Interviewer: How does a minibinder grip a surface that mixes exposed hydrocarbon with charge? This site on Ribonuclease H has both: leucines and a methionine, several acidic side chains, an arginine and a lysine.

The target sequence is MKPHQLFTDGGARGNPGPAGAGAILRAPDGTELEAISAYLGEMTNNQAEYRALLLGLQAAIDNDVRELEVCMDSELIVKQMKGEYKVKNPGMKELYQEAKVLVAKFDVINFTHIRREFNSDADLLVNQAIDAHI

The starting binder, 72 residues long, is QDLRELYRDRAFRKALRQAAIRVMPPERLSLSSILHDMLGEGRSLEEIGAFIEREFTPEERAAVAELQARFQ

Predicted starting complex, target first:
């Protein structure tokens, strides 16, 4: 049985700069359950990526999702969440630890790095959030 | 209905998350995640209320009260 899928993307215009979060939660049959487009204020690209992940994970939890595949185009964050890279930066470490708390609520959760061209729907939500604000 | 009972409703959980995104600066969103955790774990209403009073701004508390009224 296929898990639910969560696609997240976060980005800033400038690093740091005006940032947005995009997240899409899909049921195993491909049905879109939620789409999140949120303006994040000023932050770095990696902070925005983590903020998008946090919003998406909470949305999955709120939809009673127990088995999840998380797809992100940030190889760094995927490796951090898989335990392959150590998170040293204090600000990033706090966001990482928040994500781990939410991850623990799932029965099965996997992180998959995908190429940016396969994350275009989440990227659009990021840009919509930033454009609507500025 | 109290916040824990409301939190059983999927629509309320979504509305609570959306309200946090609308009214909280991003650096404060961890407080929303903590509230969701407390509600989902079934912490006492006294503990939840004390947390909201201590950690949330007046605007954030007003958003929660508005949702409670809406979902009654």
């Amino acid at each position: 049985m296929k898990p639910h899928q969560l696609f997240t993307d976060g980005g800033a215009r400038g690093n740091p700069g005006p940032a947005g979060a995009g997240a899409i939660l899909r049921a195993p049959d491909g049905t879109e359950l939620e789409a999140i487009s949120a303006y994040l204020g000023e932050m770095t690209n990696n902070q925005a990526e983590y903020r998008a992940l946090l919003l998406g994970l909470q949305a999955a939890i709120d939809n009673d999702v127990r088995e999840l595949e998380v797809c992100m185009d940030s190889e760094l964050i995927v490796k951090q969440m898989k335990g392959e890279y150590k998170v040293k930066n204090p600000g990033m470490k706090e966001l990482y630890q928040e994500a781990k708390v939410l991850v623990a609520k799932f029965d099965v959760i996997n992180f998959t790095h995908i190429r940016r061209e396969f994350n275009s729907d989440a990227d659009l939500l990021v840009n919509q959030a930033i454009d609507a604000h500025i | 209905q109290d916040l824990r009972e409301l939190y059983r409703d999927r629509a309320f959980r979504k509305a609570l998350r959306q309200a946090a995104i609308r009214v909280m600066p991003p650096e404060r969103l961890s407080l929303s995640s903590i509230l969701h955790d407390m509600l989902g774990e079934g912490r006492s209403l006294e503990e939840i209320g004390a947390f909201i009073e201590r950690e949330f701004t007046p605007e954030e508390r007003a958003a929660v009260a508005e949702l409670q009224a809406r979902f009654q």

Designer: In the starting design, binder helix 2 brings basic side chains to target E34, D62 and D64, while helix 3 lies along target L40, M43, R51, Q58 and K105. Every structure and effect here comes from prediction, and no binding has been measured. Each step alters the binder and is compared with the incumbent, the best design so far.

Interviewer: The first step combines P26Q and L29A in helix 3.

Designer: Binding is predicted to weaken sharply, with no reliable placement of the binder. P26 rests against target L40 and M43 and hydrogen-bonds through its backbone to R51, while L29 grazes R51 and L55. A polar glutamine and a small alanine may both cover this patch poorly.

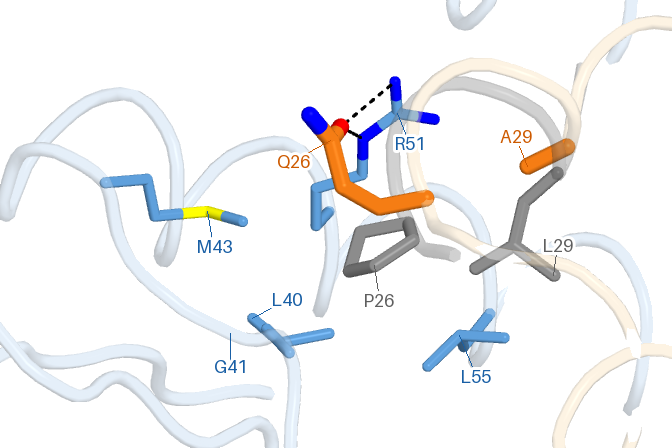
P26Q and L29A near target L40, M43, R51 and L55, with old side chains gray, new ones orange and target residues blue. Dashes in these pictures mark polar contacts in a single prediction; the text follows the consensus of the predictions, so the two can differ.

Interviewer: What about R10N with I21A, in helix 2?

Designer: They are predicted to weaken binding greatly, leaving the pose uncertain. Asparagine cannot keep R10's salt bridge to target D64, and alanine has less reach than I21 toward target L55. Either could be responsible.

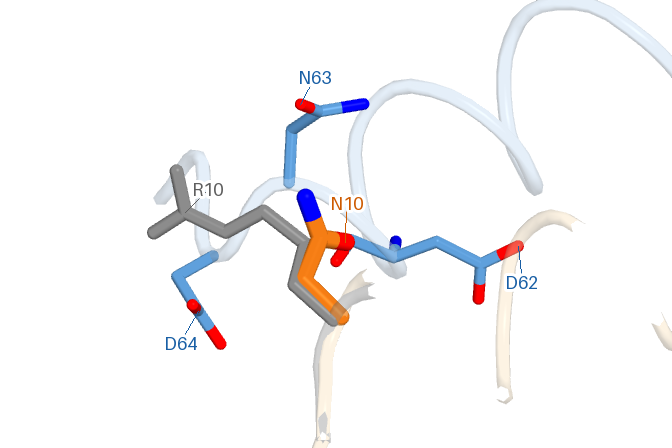
R10N, overlaid on the earlier pose, beside target D62, N63 and D64.

Interviewer: And P25A, in the loop before helix 3?

Designer: It is predicted to strengthen binding, and this design becomes the incumbent. Neither proline nor alanine touches the target consistently, so contacts don't explain it. A more flexible loop may let helix 3 settle better.

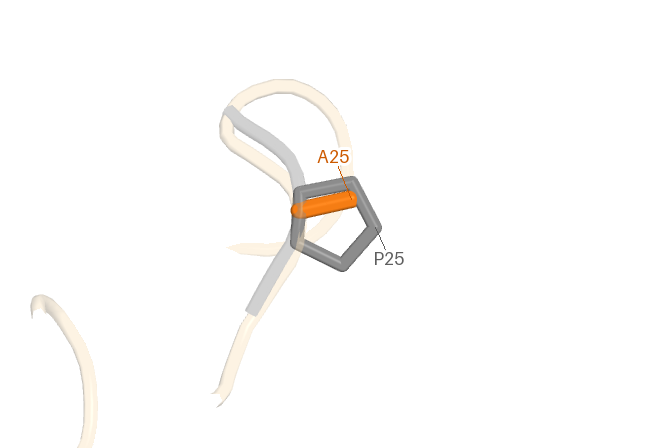
P25A, with no target residue close enough to show.

Interviewer: Next comes A65R, in helix 5.

Designer: Predicted binding is essentially unchanged, so A65 stays. Neither side chain engages the target. Elsewhere, binder S30 gains a hydrogen bond to target E98, and binder P26 loses its backbone bond to target R51.

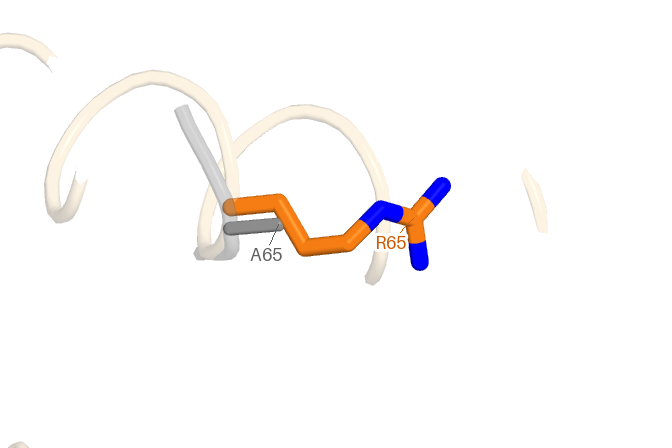
A65R, with no target residue nearby.

Interviewer: What happens with R13Y and R17N?

Designer: Expect much weaker binding; the complex has no dependable arrangement. R13 bonds to the backbone of target D62 and pairs with D64. R17 forms salt bridges with target E34 and D62 and lies against Q58 and A59. Neutral replacements presumably leave those acids without partners.

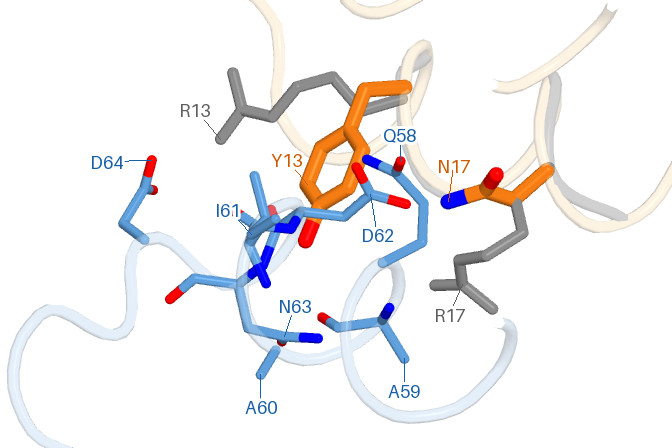
R13Y and R17N, overlaid on the earlier pose, near target Q58, D62 and D64.

Interviewer: How about Y7R in helix 1, with L29I?

Designer: The pair is predicted to weaken binding severely, and the pose becomes doubtful. Y7 only brushes target Q58 and D62, as L29 does R51 and L55, so contacts explain little. The substitutions might disturb the binder's own packing.

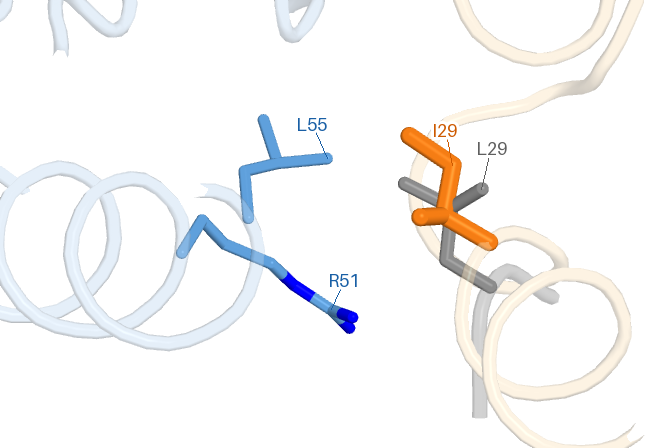
L29I beside target R51 and L55.

Interviewer: Then R17M with D37Q?

Designer: Modelled binding falls steeply, with no convincing pose. Neutral side chains cannot form R17's salt bridges to target E34 and D62, or that of helix 3's D37 to target K105. Their separate costs are unknown.

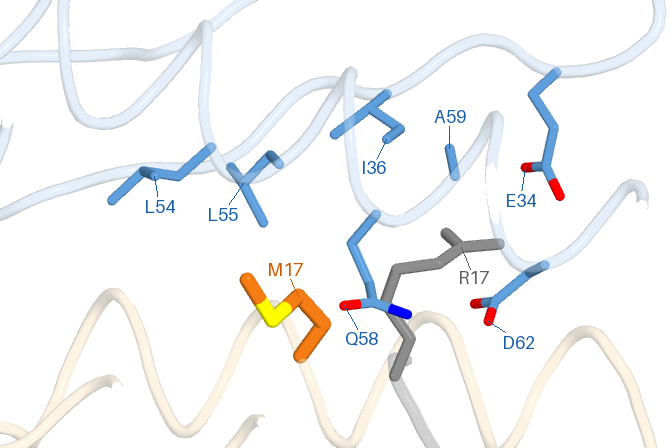
R17M near target E34, Q58, A59 and D62.

Interviewer: What do R13D and P26F do?

Designer: They are predicted to weaken binding drastically, and the binder finds no clear seat. Aspartate would face target D64 with a like charge, and phenylalanine may be too bulky where proline meets target L40.

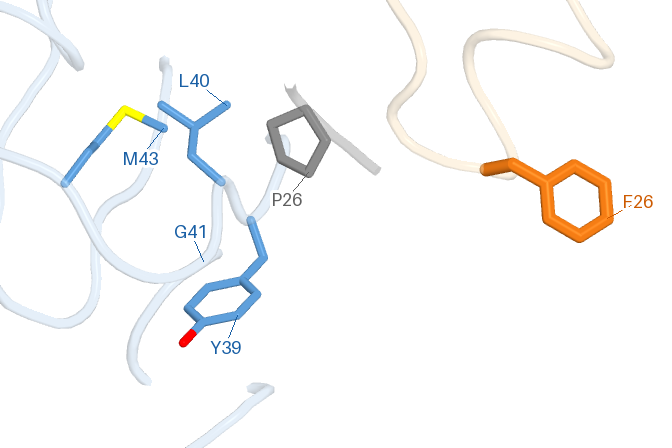
P26F, overlaid on the earlier pose, near target Y39, L40 and M43.

Interviewer: And R13K with L29M?

Designer: Predicted binding is far weaker. K13 keeps the bond to target D62's backbone but loses the D64 salt bridge, and M29 only skims target L55. Binder R17 and H36 lose touch with target Q58, while binder S33 and I21 gain contacts with target Q58 and A38. The interface seems to shift, despite conserved charge.

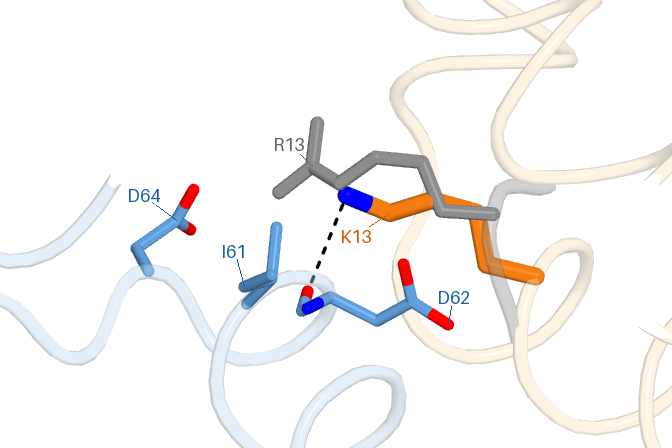
R13K beside target I61, D62 and D64.

Interviewer: Now E27H and S30E, in helix 3.

Designer: These are predicted to weaken binding. Position 27 remains at the fringe of target R51. E30 presses on target E98 and sits near E94, so repulsion between acids is the likelier cause.

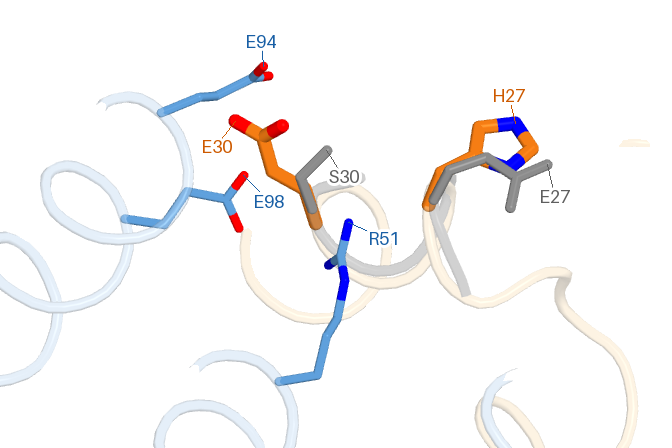
S30E and E27H near target R51, E94 and E98.

Interviewer: What of P26V with H36Q?

Designer: A large loss of binding is predicted, without a trustworthy pose. H36, in helix 3, lies against target Q58 and hydrogen-bonds to it. Glutamine could bond too, but lacks the ring, and valine lacks proline's backbone constraint beside target L40. Either difference may matter.

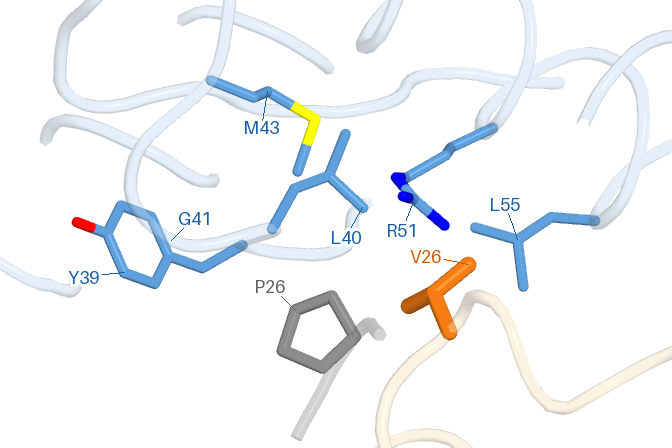
P26V near target L40, M43 and R51.

Interviewer: And L29W with H36R?

Designer: Together they are predicted to strengthen binding, and both enter the incumbent. Where leucine made glancing contact, W29 sits against target L40, R51 and L55. R36 preserves the packing and hydrogen bond with target Q58, and binder P26 now also leans on target R51. The broad indole plausibly covers this patch better, though its contribution isn't isolated.

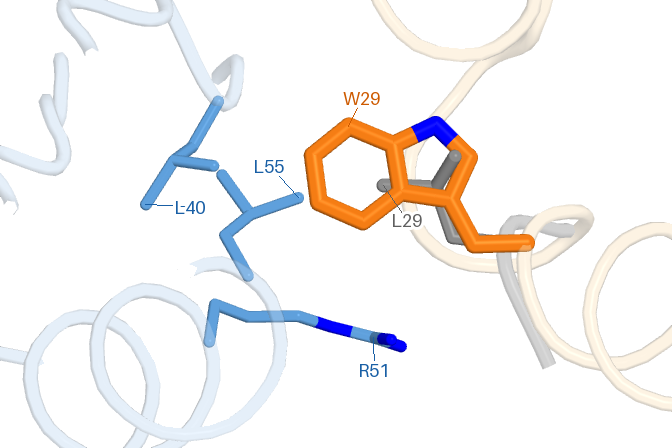
L29W beside target L40, R51 and L55.

Interviewer: What does R17T do alone?

Designer: It is predicted to weaken binding. Threonine hydrogen-bonds to target D62, but the salt bridges and the packing on target Q58 and A59 disappear. Binder K14 also leaves target E34. Arginine's length and charge both appear useful here.

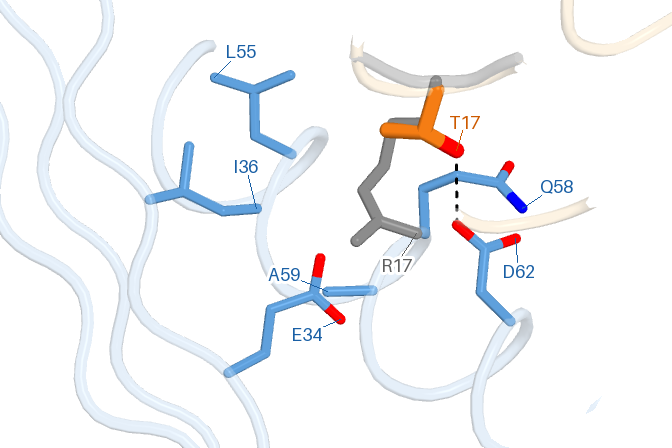
R17T near target E34, Q58, A59 and D62.

Interviewer: Next, Y7H and P26A?

Designer: Binding is expected to weaken greatly, and the placement is unreliable. Y7 makes only light contact, whereas P26 nestles against target L40, M43 and R51. Losing that ring is a plausible cause, but Y7H could contribute.

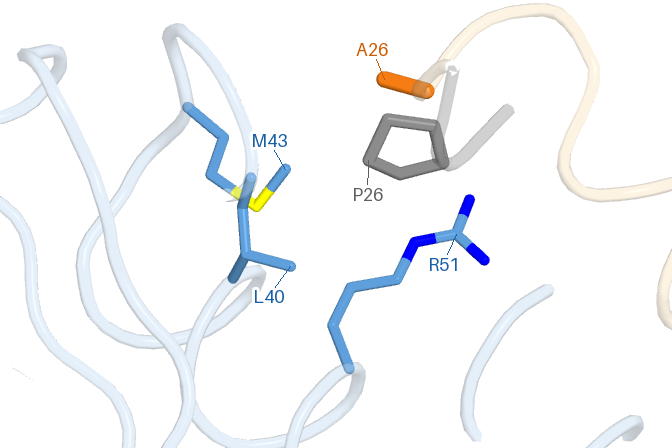
P26A, overlaid on the earlier pose, near target L40, M43 and R51.

Interviewer: How do R10P and S32M fare?

Designer: They are predicted to strengthen binding, and both join the incumbent. P10 gives up the salt bridge to target D64 and the packing on N63, merely brushing D62 and D64. Position 32, in helix 3, has no lasting target contact either way. The contacts don't account for the gain, but R10's salt bridge appears dispensable here.

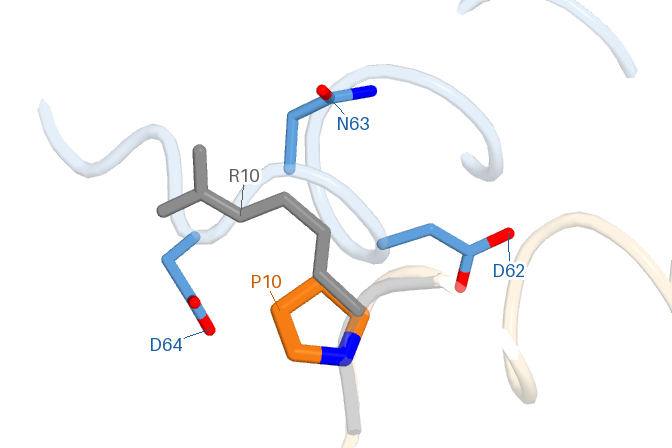
R10P beside target D62, N63 and D64.

Interviewer: What about R13K with R17Y?

Designer: Much weaker binding is predicted, with no settled pose. Lysine lacks arginine's broad hydrogen-bonding head for target D62 and D64, and tyrosine offers no positive charge to target E34 and D62.

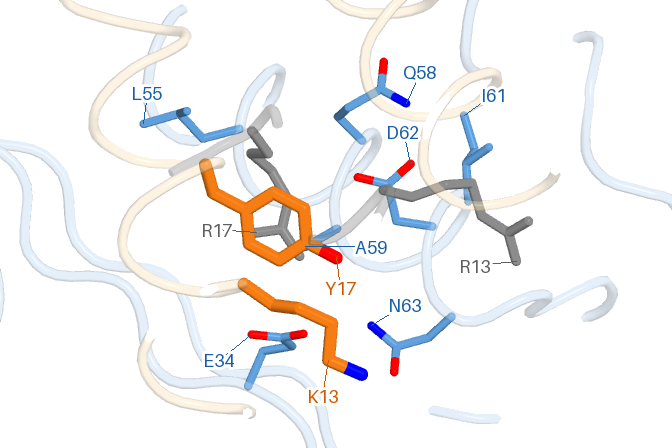
R17Y and R13K near target E34, Q58 and D62.

Interviewer: And R13E with R17V?

Designer: These are predicted to weaken binding heavily, again leaving the pose unresolved. Glutamate would probably repel target D62 and D64, and valine is too short and nonpolar to bridge target E34 and D62.

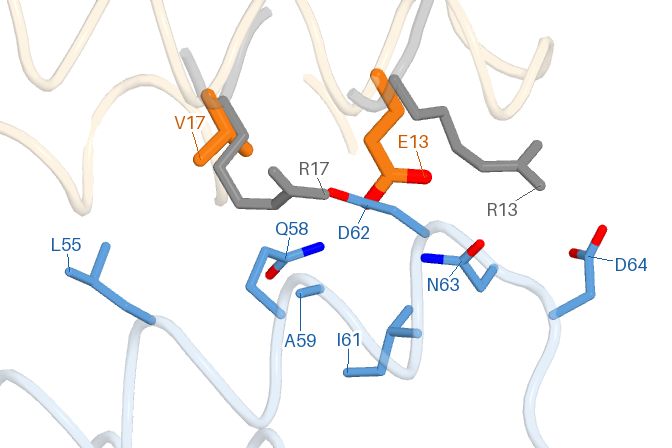
R17V and R13E, overlaid on the earlier pose, near target Q58, D62 and D64.

Interviewer: Then K14R with R17N?

Designer: Computed binding drops a long way. R14 stays against target E34 and adds a hydrogen bond to N63, but N17 forms no salt bridge and only grazes target I36, L55, Q58 and D62. Binder P26 also loses target M43. An arginine at 14 apparently cannot replace one at 17.

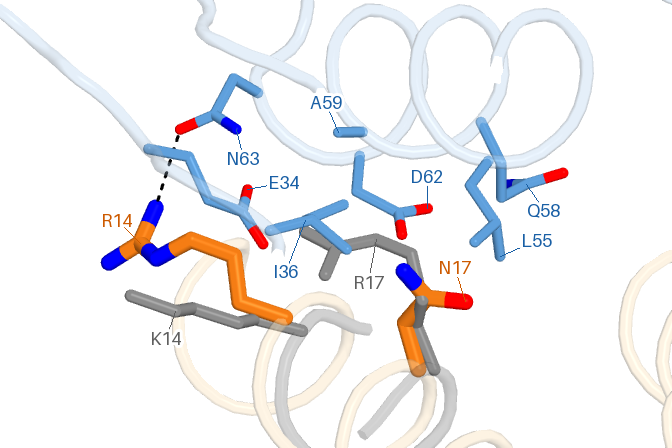
R17N and K14R near target E34, D62 and N63.

Interviewer: Which design comes out best overall?

Designer: The one carrying R10P, P25A, L29W, S32M and H36R. It is predicted to bind far more strongly than the start, with a confidently modelled interface.

Its sequence is QDLRELYRDPAFRKALRQAAIRVMAPERWSLMSILRDMLGEGRSLEEIGAFIEREFTPEERAAVAELQARFQ

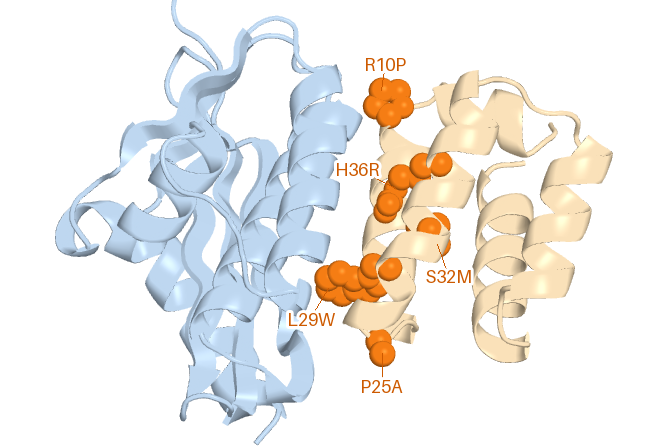
The final complex, with the target pale blue, the binder pale orange and substituted side chains as orange spheres.

Interviewer: So what does this target want from a binder?

Designer: The predictions favor arginines at binder positions 13 and 17, facing target E34, D62 and D64, with K14 alongside E34. The evidence is most direct for 17, since 13 never changes alone. They also favor nonpolar cover for target L40, M43, L55 and the stem of R51, supplied by binder I21, P26 and W29. Binder R36 rests on target Q58, and binder D37 pairs with target K105. Away from the contacts, alanine is preferred to proline at 25.

Avoid short or neutral side chains at 17, and acids at 13 or 30, where the target is already negative. Be wary of lysine at 13 and of replacing P26 or Y7, though those warnings rest on paired substitutions.